Mutating a nanobody against bacterial CutA

The starting design was a 126-residue nanobody that sat against CutA, a bacterial divalent-cation tolerance protein, mainly through its CDR3 loop, with help from CDR1 and CDR2. All structures and binding outcomes here were predicted by computation, and none was measured.

The target sequence: MKNNVKSDGDEKNALVAFSTTGNIDDARKIARELINRRLVACVNIIPQIESVYSWENEVCHDNEVLLVFKTTREHTDTLKKIVPEIHPYEVPELIFLPVVDGAPAYLQWVCKVTEK

The starting nanobody: QVQLVESGGGLVQAGGSLRLSCAASGRIDSSYSMGWFRQAPGKEREIVGAISGYSGLTYYADSVRGRVTISRDYAQNTVYLQMNSLKPEDTAVYYCAAYKVRPKAPKFDPDSYTYWGQGTQVTVSS

Co-folded model of the target and the binder:
Amino acid sequence: MKNNVKSDGDEKNALVAFSTTGNIDDARKIARELINRRLVACVNIIPQIESVYSWENEVCHDNEVLLVFKTTREHTDTLKKIVPEIHPYEVPELIFLPVVDGAPAYLQWVCKVTEK
Amino acid sequence: QVQLVESGGGLVQAGGSLRLSCAASGRIDSSYSMGWFRQAPGKEREIVGAISGYSGLTYYADSVRGRVTISRDYAQNTVYLQMNSLKPEDTAVYYCAAYKVRPKAPKFDPDSYTYWGQGTQVTVSS
């Protein structure tokens, strides 16, 4: 039973999600809002990244802040609605990656704190 | 080239409704955010409402929230402002405005708008 985190018929899967902001104050505001709504268990804030991307046929460079969310699959539709509403950017990043394995107590905690 | 032409203004009694239209020409598509602004005599131009290009999110100024609706028809390249329960304080010239979306720029920033229509007068009588 080493891979069975939950087996009651409705299985919740942990996810990692990424977003970015232009400054740390915005990242902190988003993190607090999502935690208060119980949509994420944790937000890691990496205060300085360099973003390199294409815009209008030019290569652009920005200094940004990276947010890493720990959440569950049941919240993805809500996050896709709420994050663009509260995020300052016109087109904010929000992408989800599956957690394929992890420490059982940590994954259980993620699911428990994001329950209604 | 981007051109914006407003229509639908006029004289209306307090409590009435008007629907403003803004016909866009040129390359306006989902990569443009659109907004409605107004300027009353002797006052600064102010945002009334806006619709984000890619996301379709809307914003409304506190003075009009609950009374106006902005919508966009991409097939006809037109943005609309439906105004209900009009008050004499809504009397102003109404301008349609647009800008090309920059993904990491602030949404609904009044300073981002670079294309403007000529305006249409709305007069609300008491």

Numbering runs sequentially along each chain, without an antibody scheme. The nanobody's Ser33, Ser52 and Tyr99 hydrogen-bonded to Glu90 in a target loop, while its Pro103, Ala105 and Lys107 made backbone hydrogen bonds along that loop. Its Lys100 and Lys104 formed salt bridges with target Glu56 and Glu64, respectively. Each step mutated the parent sequence, meaning the best nanobody so far.

Step 1 was Ser33→Tyr + Pro103→Thr, and its affinity was estimated to be far lower than the parent's. Ser33 had bonded to target Glu90, and Pro103 had rested against target Trp55 and Val91. The variant could not be placed reliably, so there were no new contacts to inspect, and neither mutation could be blamed alone.

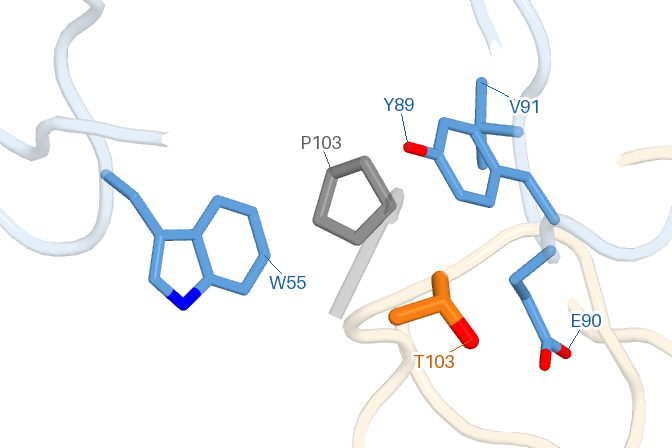
Pro103→Thr overlaid on the parent's pose, with the old side chain gray, the new one orange, and target Trp55, Tyr89, Glu90 and Val91 blue. Each close-up shows one of several predicted models, with close polar atoms joined by dashes; some don't hold up in repeat predictions, and the text doesn't count them.

Step 2, Gly53→Asp + Tyr99→Arg, left predicted binding impaired. Arg99 replaced the tyrosine's hydrogen bond and packing with a salt bridge to target Glu90. Gly53 had grazed that glutamate, whereas Asp53 found no lasting contact. The nanobody's Pro103 also lost its backbone bonds to target Glu90 and Val91. The new charge pair apparently could not offset the other changes.

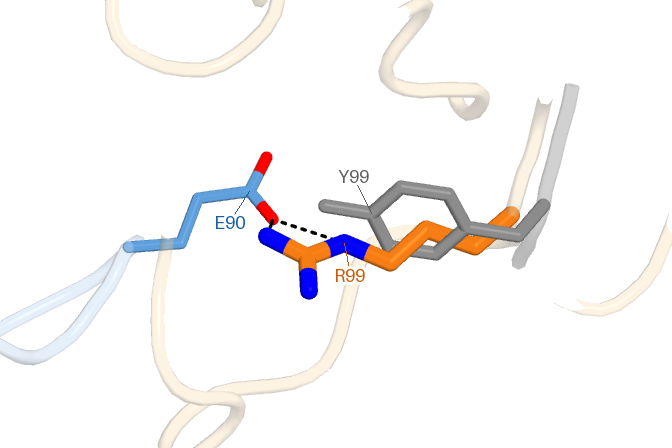
Tyr99→Arg beside target Glu90.

In step 3, Tyr54→Phe + Lys104→Gln + Ala105→Ile, the modelled interaction lost strength. Phe54 still lay against target Val91, and Ile105 kept the backbone bond to target Glu90. Gln104 preserved the lysine's packing but, being neutral, gave up the salt bridge to target Glu64. The nanobody's Pro103 again lost its backbone bonds, leaving the cause unresolved.

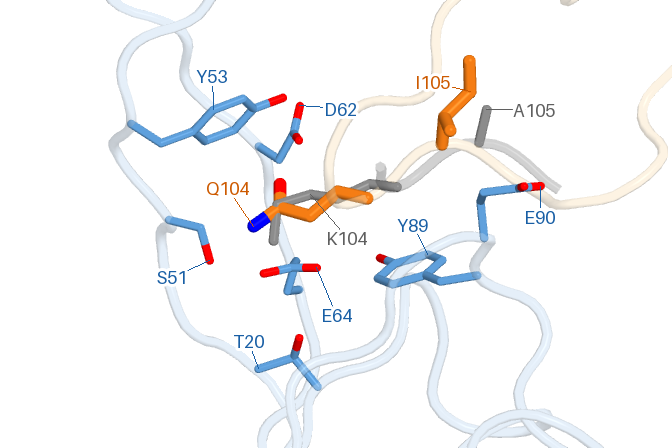
Lys104→Gln + Ala105→Ile among target residues including Tyr53, Glu64, Tyr89 and Glu90.

Step 4 tried Tyr99→His, and predicted binding moved upward. The tyrosine had bonded to and pressed against target Glu90, which the smaller histidine only brushed. The nanobody's Val101 gained a backbone hydrogen bond to target Trp55, while its Tyr54 and Pro103 lost packing with target Val91 and Trp55, respectively. A smaller ring may have let CDR3 settle differently. This variant became the parent sequence.

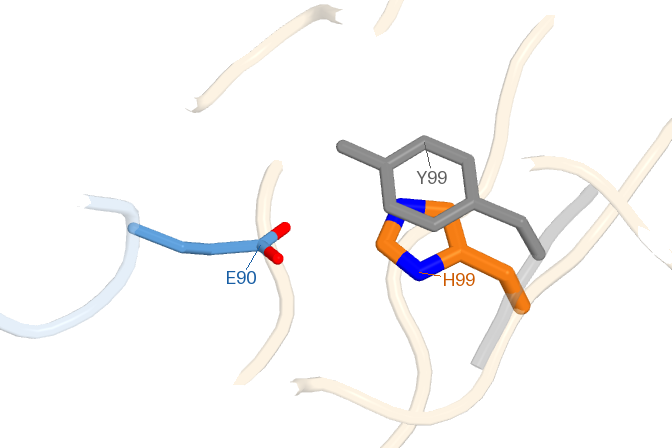
Tyr99→His beside target Glu90.

Step 5 made Ser52→Pro + Leu57→Arg, a variant expected to bind more tightly than its parent. Pro52 nestled against target Glu90, which the serine by then hardly reached. Arg57 kept the leucine's contact with target Pro84 and traded target Glu85 for Lys81. The nanobody's Tyr59 and His99 gained hydrogen bonds to target Glu90, although its Pro103 lost the backbone bonds. Better enclosure of the glutamate plausibly outweighed that loss, and both mutations were carried forward.

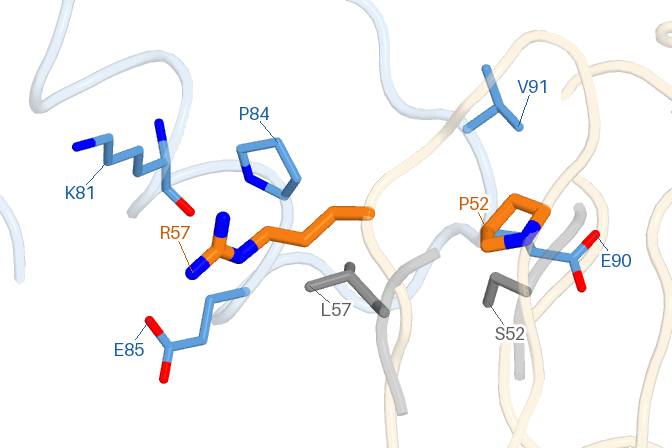
Ser52→Pro + Leu57→Arg with target Lys81, Pro84, Glu85, Glu90 and Val91.

For step 6, Arg57→Tyr + Lys107→Pro, estimated affinity fell far below the parent's. Arg57 had touched target Lys81 and Pro84, and Lys107 had bonded to the target backbone at Pro84, Glu85, His87 and Pro88. No dependable pose emerged. Lysine suits the exposed carbonyls at a helix end, while proline has neither its amine nor a backbone NH to donate. That is a plausible cause, though Tyr57 may have contributed.

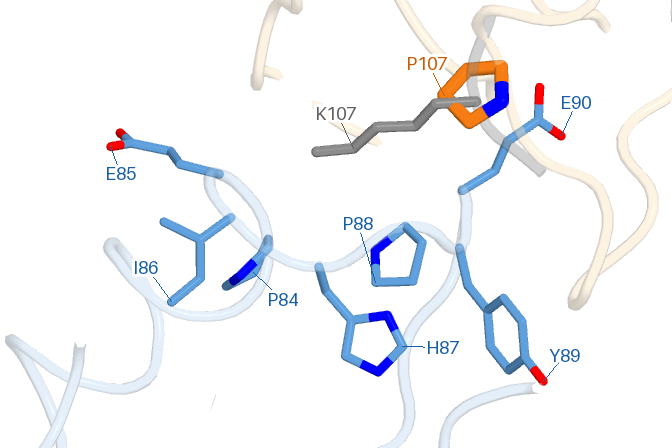
Lys107→Pro beside the target stretch from Pro84 to Glu90.

Step 7, Lys104→Ile + Pro106→Leu + Thr114→Val, left predicted binding improved. Ile104 stayed against target Asp62 and Tyr89 but dropped the lysine's contacts with target Tyr53 and Glu64, salt bridge included. Leu106 settled onto target Pro88 and Tyr89, which the proline had only skimmed, and position 114 made no steady contact before or after. Greasy side chains probably suited those two rings, although no single mutation could take the credit.

Elsewhere, the nanobody's Arg102 gained a hydrogen bond to target Tyr53 and its Lys100 gained packing with target Glu56, while its Arg57 left target Lys81 and its Pro103 left target Trp55. All three mutations joined the parent sequence.

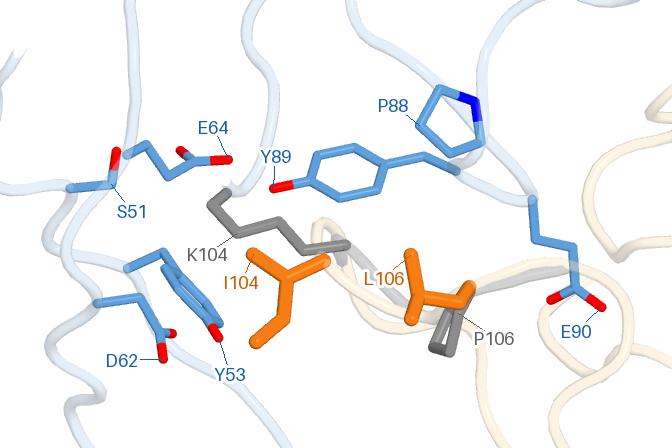
Lys104→Ile + Pro106→Leu among target residues including Tyr53, Asp62, Glu64, Pro88 and Tyr89.

Step 8 tried Pro52→Arg, and predicted binding moved sharply downward. Pro52 had fitted against target Glu90, and the variant had no trustworthy placement. Although arginine complements glutamate in charge, it may have been too long for this spot.

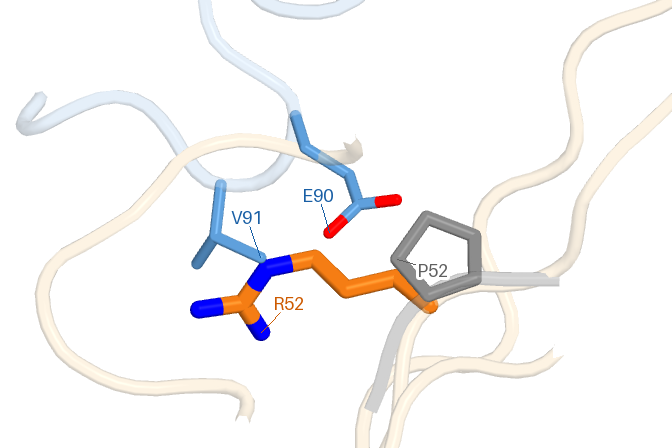
Pro52→Arg overlaid on the parent's pose near target Glu90 and Val91.

Step 9 made Ser33→Asn, which would be expected to bind far more weakly than the parent. Asn33 kept the serine's hydrogen bond to target Glu90 and added packing there, while the nanobody's Pro52 lost its own. Crowding is possible, but these modest changes hardly explained so large a drop.

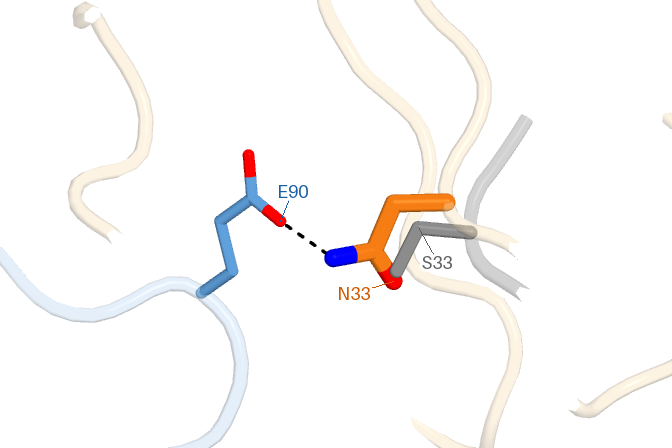
Ser33→Asn beside target Glu90.

In step 10, Arg102→Ser + Ala105→Tyr, affinity was estimated to be much lower. Arg102 had bonded to target Tyr53 and leaned on target Trp55, and Ala105 had paired backbones with target Glu90. The variant found no convincing pose. Serine's short reach or tyrosine's bulk could have been responsible.

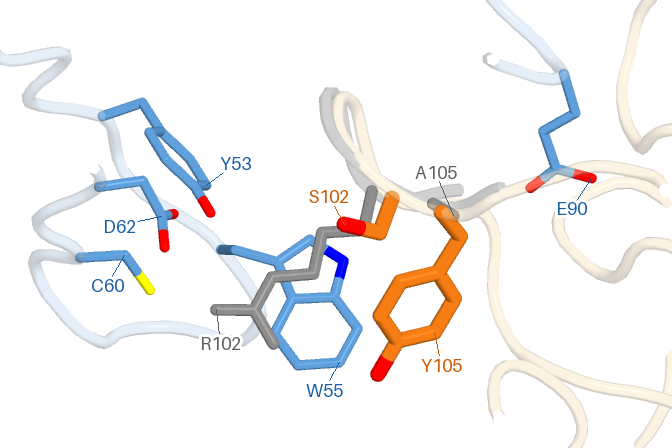
Arg102→Ser + Ala105→Tyr with target Tyr53, Trp55, Cys60, Asp62 and Glu90.

Step 11, Ser33→Ile + Ile104→Val + Lys107→Leu, severely impaired predicted binding and left the pose uncertain. It removed the hydroxyl facing target Glu90, shortened the side chain against target Asp62 and Tyr89, and removed the amine facing the target backbone. Losing hydrogen-bond donors was a plausible, if unproven, cause.

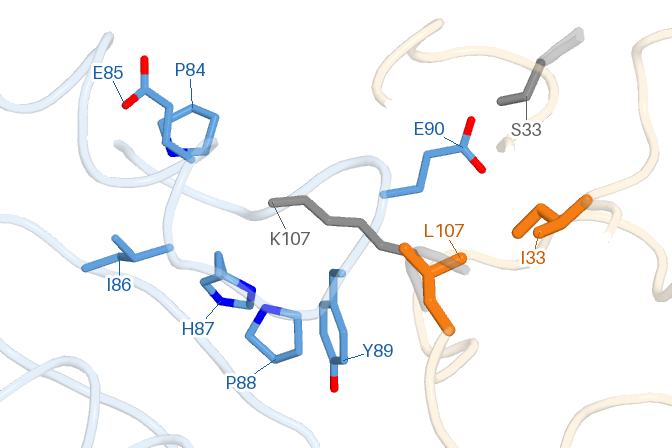
Ser33→Ile + Lys107→Leu with the target stretch from Pro84 to Glu90.

With step 12, Arg102→Gln + Lys107→Leu, the modelled interaction lost a great deal of strength. The parent's arginine had engaged target Tyr53 and Trp55, and its lysine the target's helix end. Both positive charges were now gone, but without a reliable pose their roles could only be guessed.

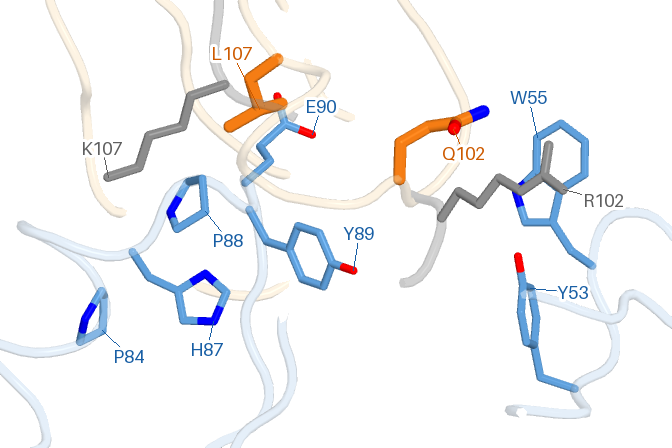
Arg102→Gln + Lys107→Leu overlaid on the parent's pose near target residues including Tyr53, Trp55, Pro84 and His87.

Step 13 tried Tyr59→Asn + Val101→Ser + Pro103→Tyr, and predicted binding went steeply down. Tyr59 had bonded to target Glu90, Val101 had engaged target Trp55 and Val91, and Pro103 had rested on target Tyr53. No credible pose resulted, so the effects on these separate patches could not be untangled.

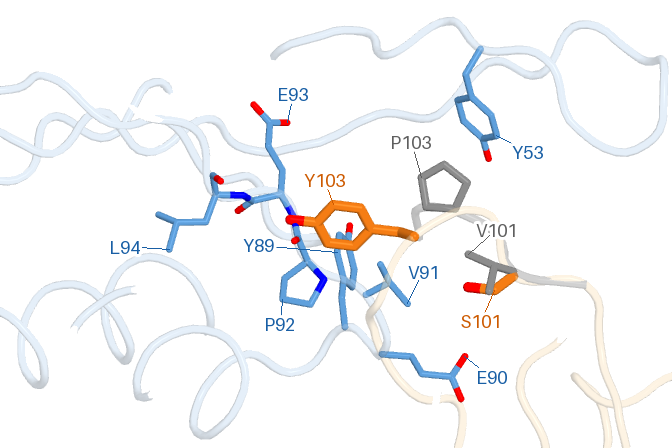
Val101→Ser + Pro103→Tyr overlaid on the parent's pose near target Tyr53 and Tyr89 through Leu94.

Step 14 made Tyr113→Gly, a variant expected to bind much more weakly. Tyr113 had only grazed target Glu90, and glycine made no steady contact. The nanobody's Pro103 and Ile104 even gained packing with target Trp55 and Tyr53, respectively, so the contacts did not explain the result. The tyrosine may have supported the shape of CDR3.

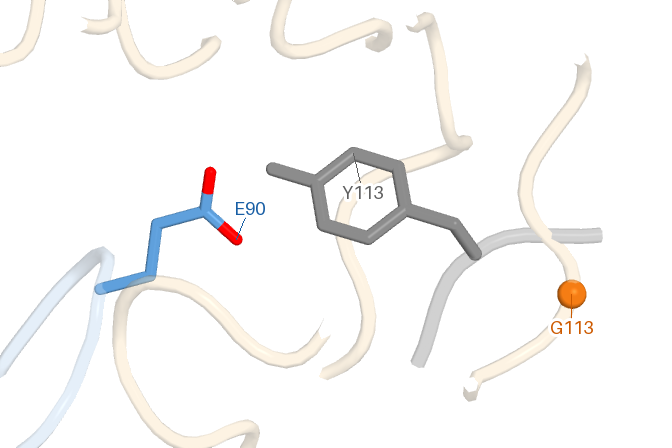
Tyr113→Gly near target Glu90.

For step 15, Arg102→Val + Lys107→Leu, estimated affinity was far below the parent's, and the variant could not be positioned with confidence. Neither new side chain could supply the former hydrogen bonds to target Tyr53 or the target backbone. Every variant lacking Lys107 had fared badly, although each carried other mutations too.

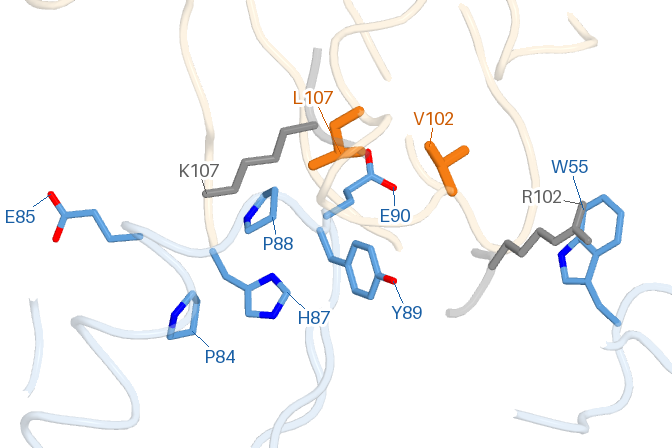
Arg102→Val + Lys107→Leu overlaid on the parent's pose near target residues including Trp55, Pro84, Glu85 and His87.

Step 16, Tyr113→Arg, greatly impaired predicted binding. The tyrosine's light touch on target Glu90 gave way to no dependable pose at all. With both tiny glycine and long, charged arginine faring poorly, the aromatic ring itself may have mattered.

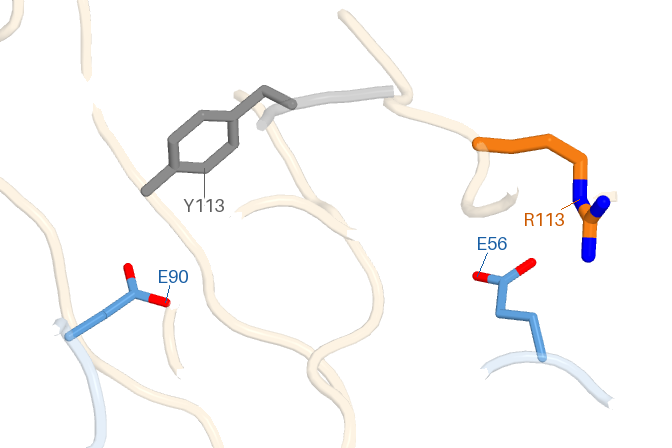
Tyr113→Arg overlaid on the parent's pose near target Glu56 and Glu90.

The best design was therefore the one from step 7, carrying Ser52→Pro + Leu57→Arg + Tyr99→His + Lys104→Ile + Pro106→Leu + Thr114→Val. It was predicted to bind far better than the start, with a confidently modelled interface.

Its sequence: QVQLVESGGGLVQAGGSLRLSCAASGRIDSSYSMGWFRQAPGKEREIVGAIPGYSGRTYYADSVRGRVTISRDYAQNTVYLQMNSLKPEDTAVYYCAAHKVRPIALKFDPDSYVYWGQGTQVTVSS

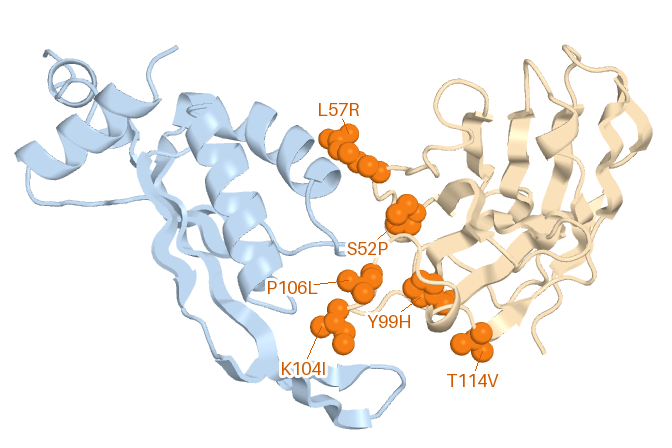
The whole final complex, with the target pale blue, the nanobody pale orange, and side chains that differ from the start as orange spheres.

The predictions favored a binder that surrounded target Glu90 with hydrogen-bond partners, namely Ser33, Tyr59 and His99, with compact Pro52 alongside. Along CDR3, they favored Val101 and Ala105 making backbone bonds, Arg102 and Pro103 meeting the target's aromatic Tyr53 and Trp55 patch, hydrophobic Ile104 and Leu106 against target Tyr89, and Lys107 donating hydrogen bonds at the target's helix end. Much of that evidence came from combined mutations.

The clearest things to avoid in the binder, each tested alone, were asparagine at 33, arginine at 52, and glycine or arginine in place of Tyr113. No variant that put arginine near target Glu90, whether at binder position 52, 99 or 113, improved predicted binding, which suggests that fit around this glutamate mattered more than adding an opposite charge.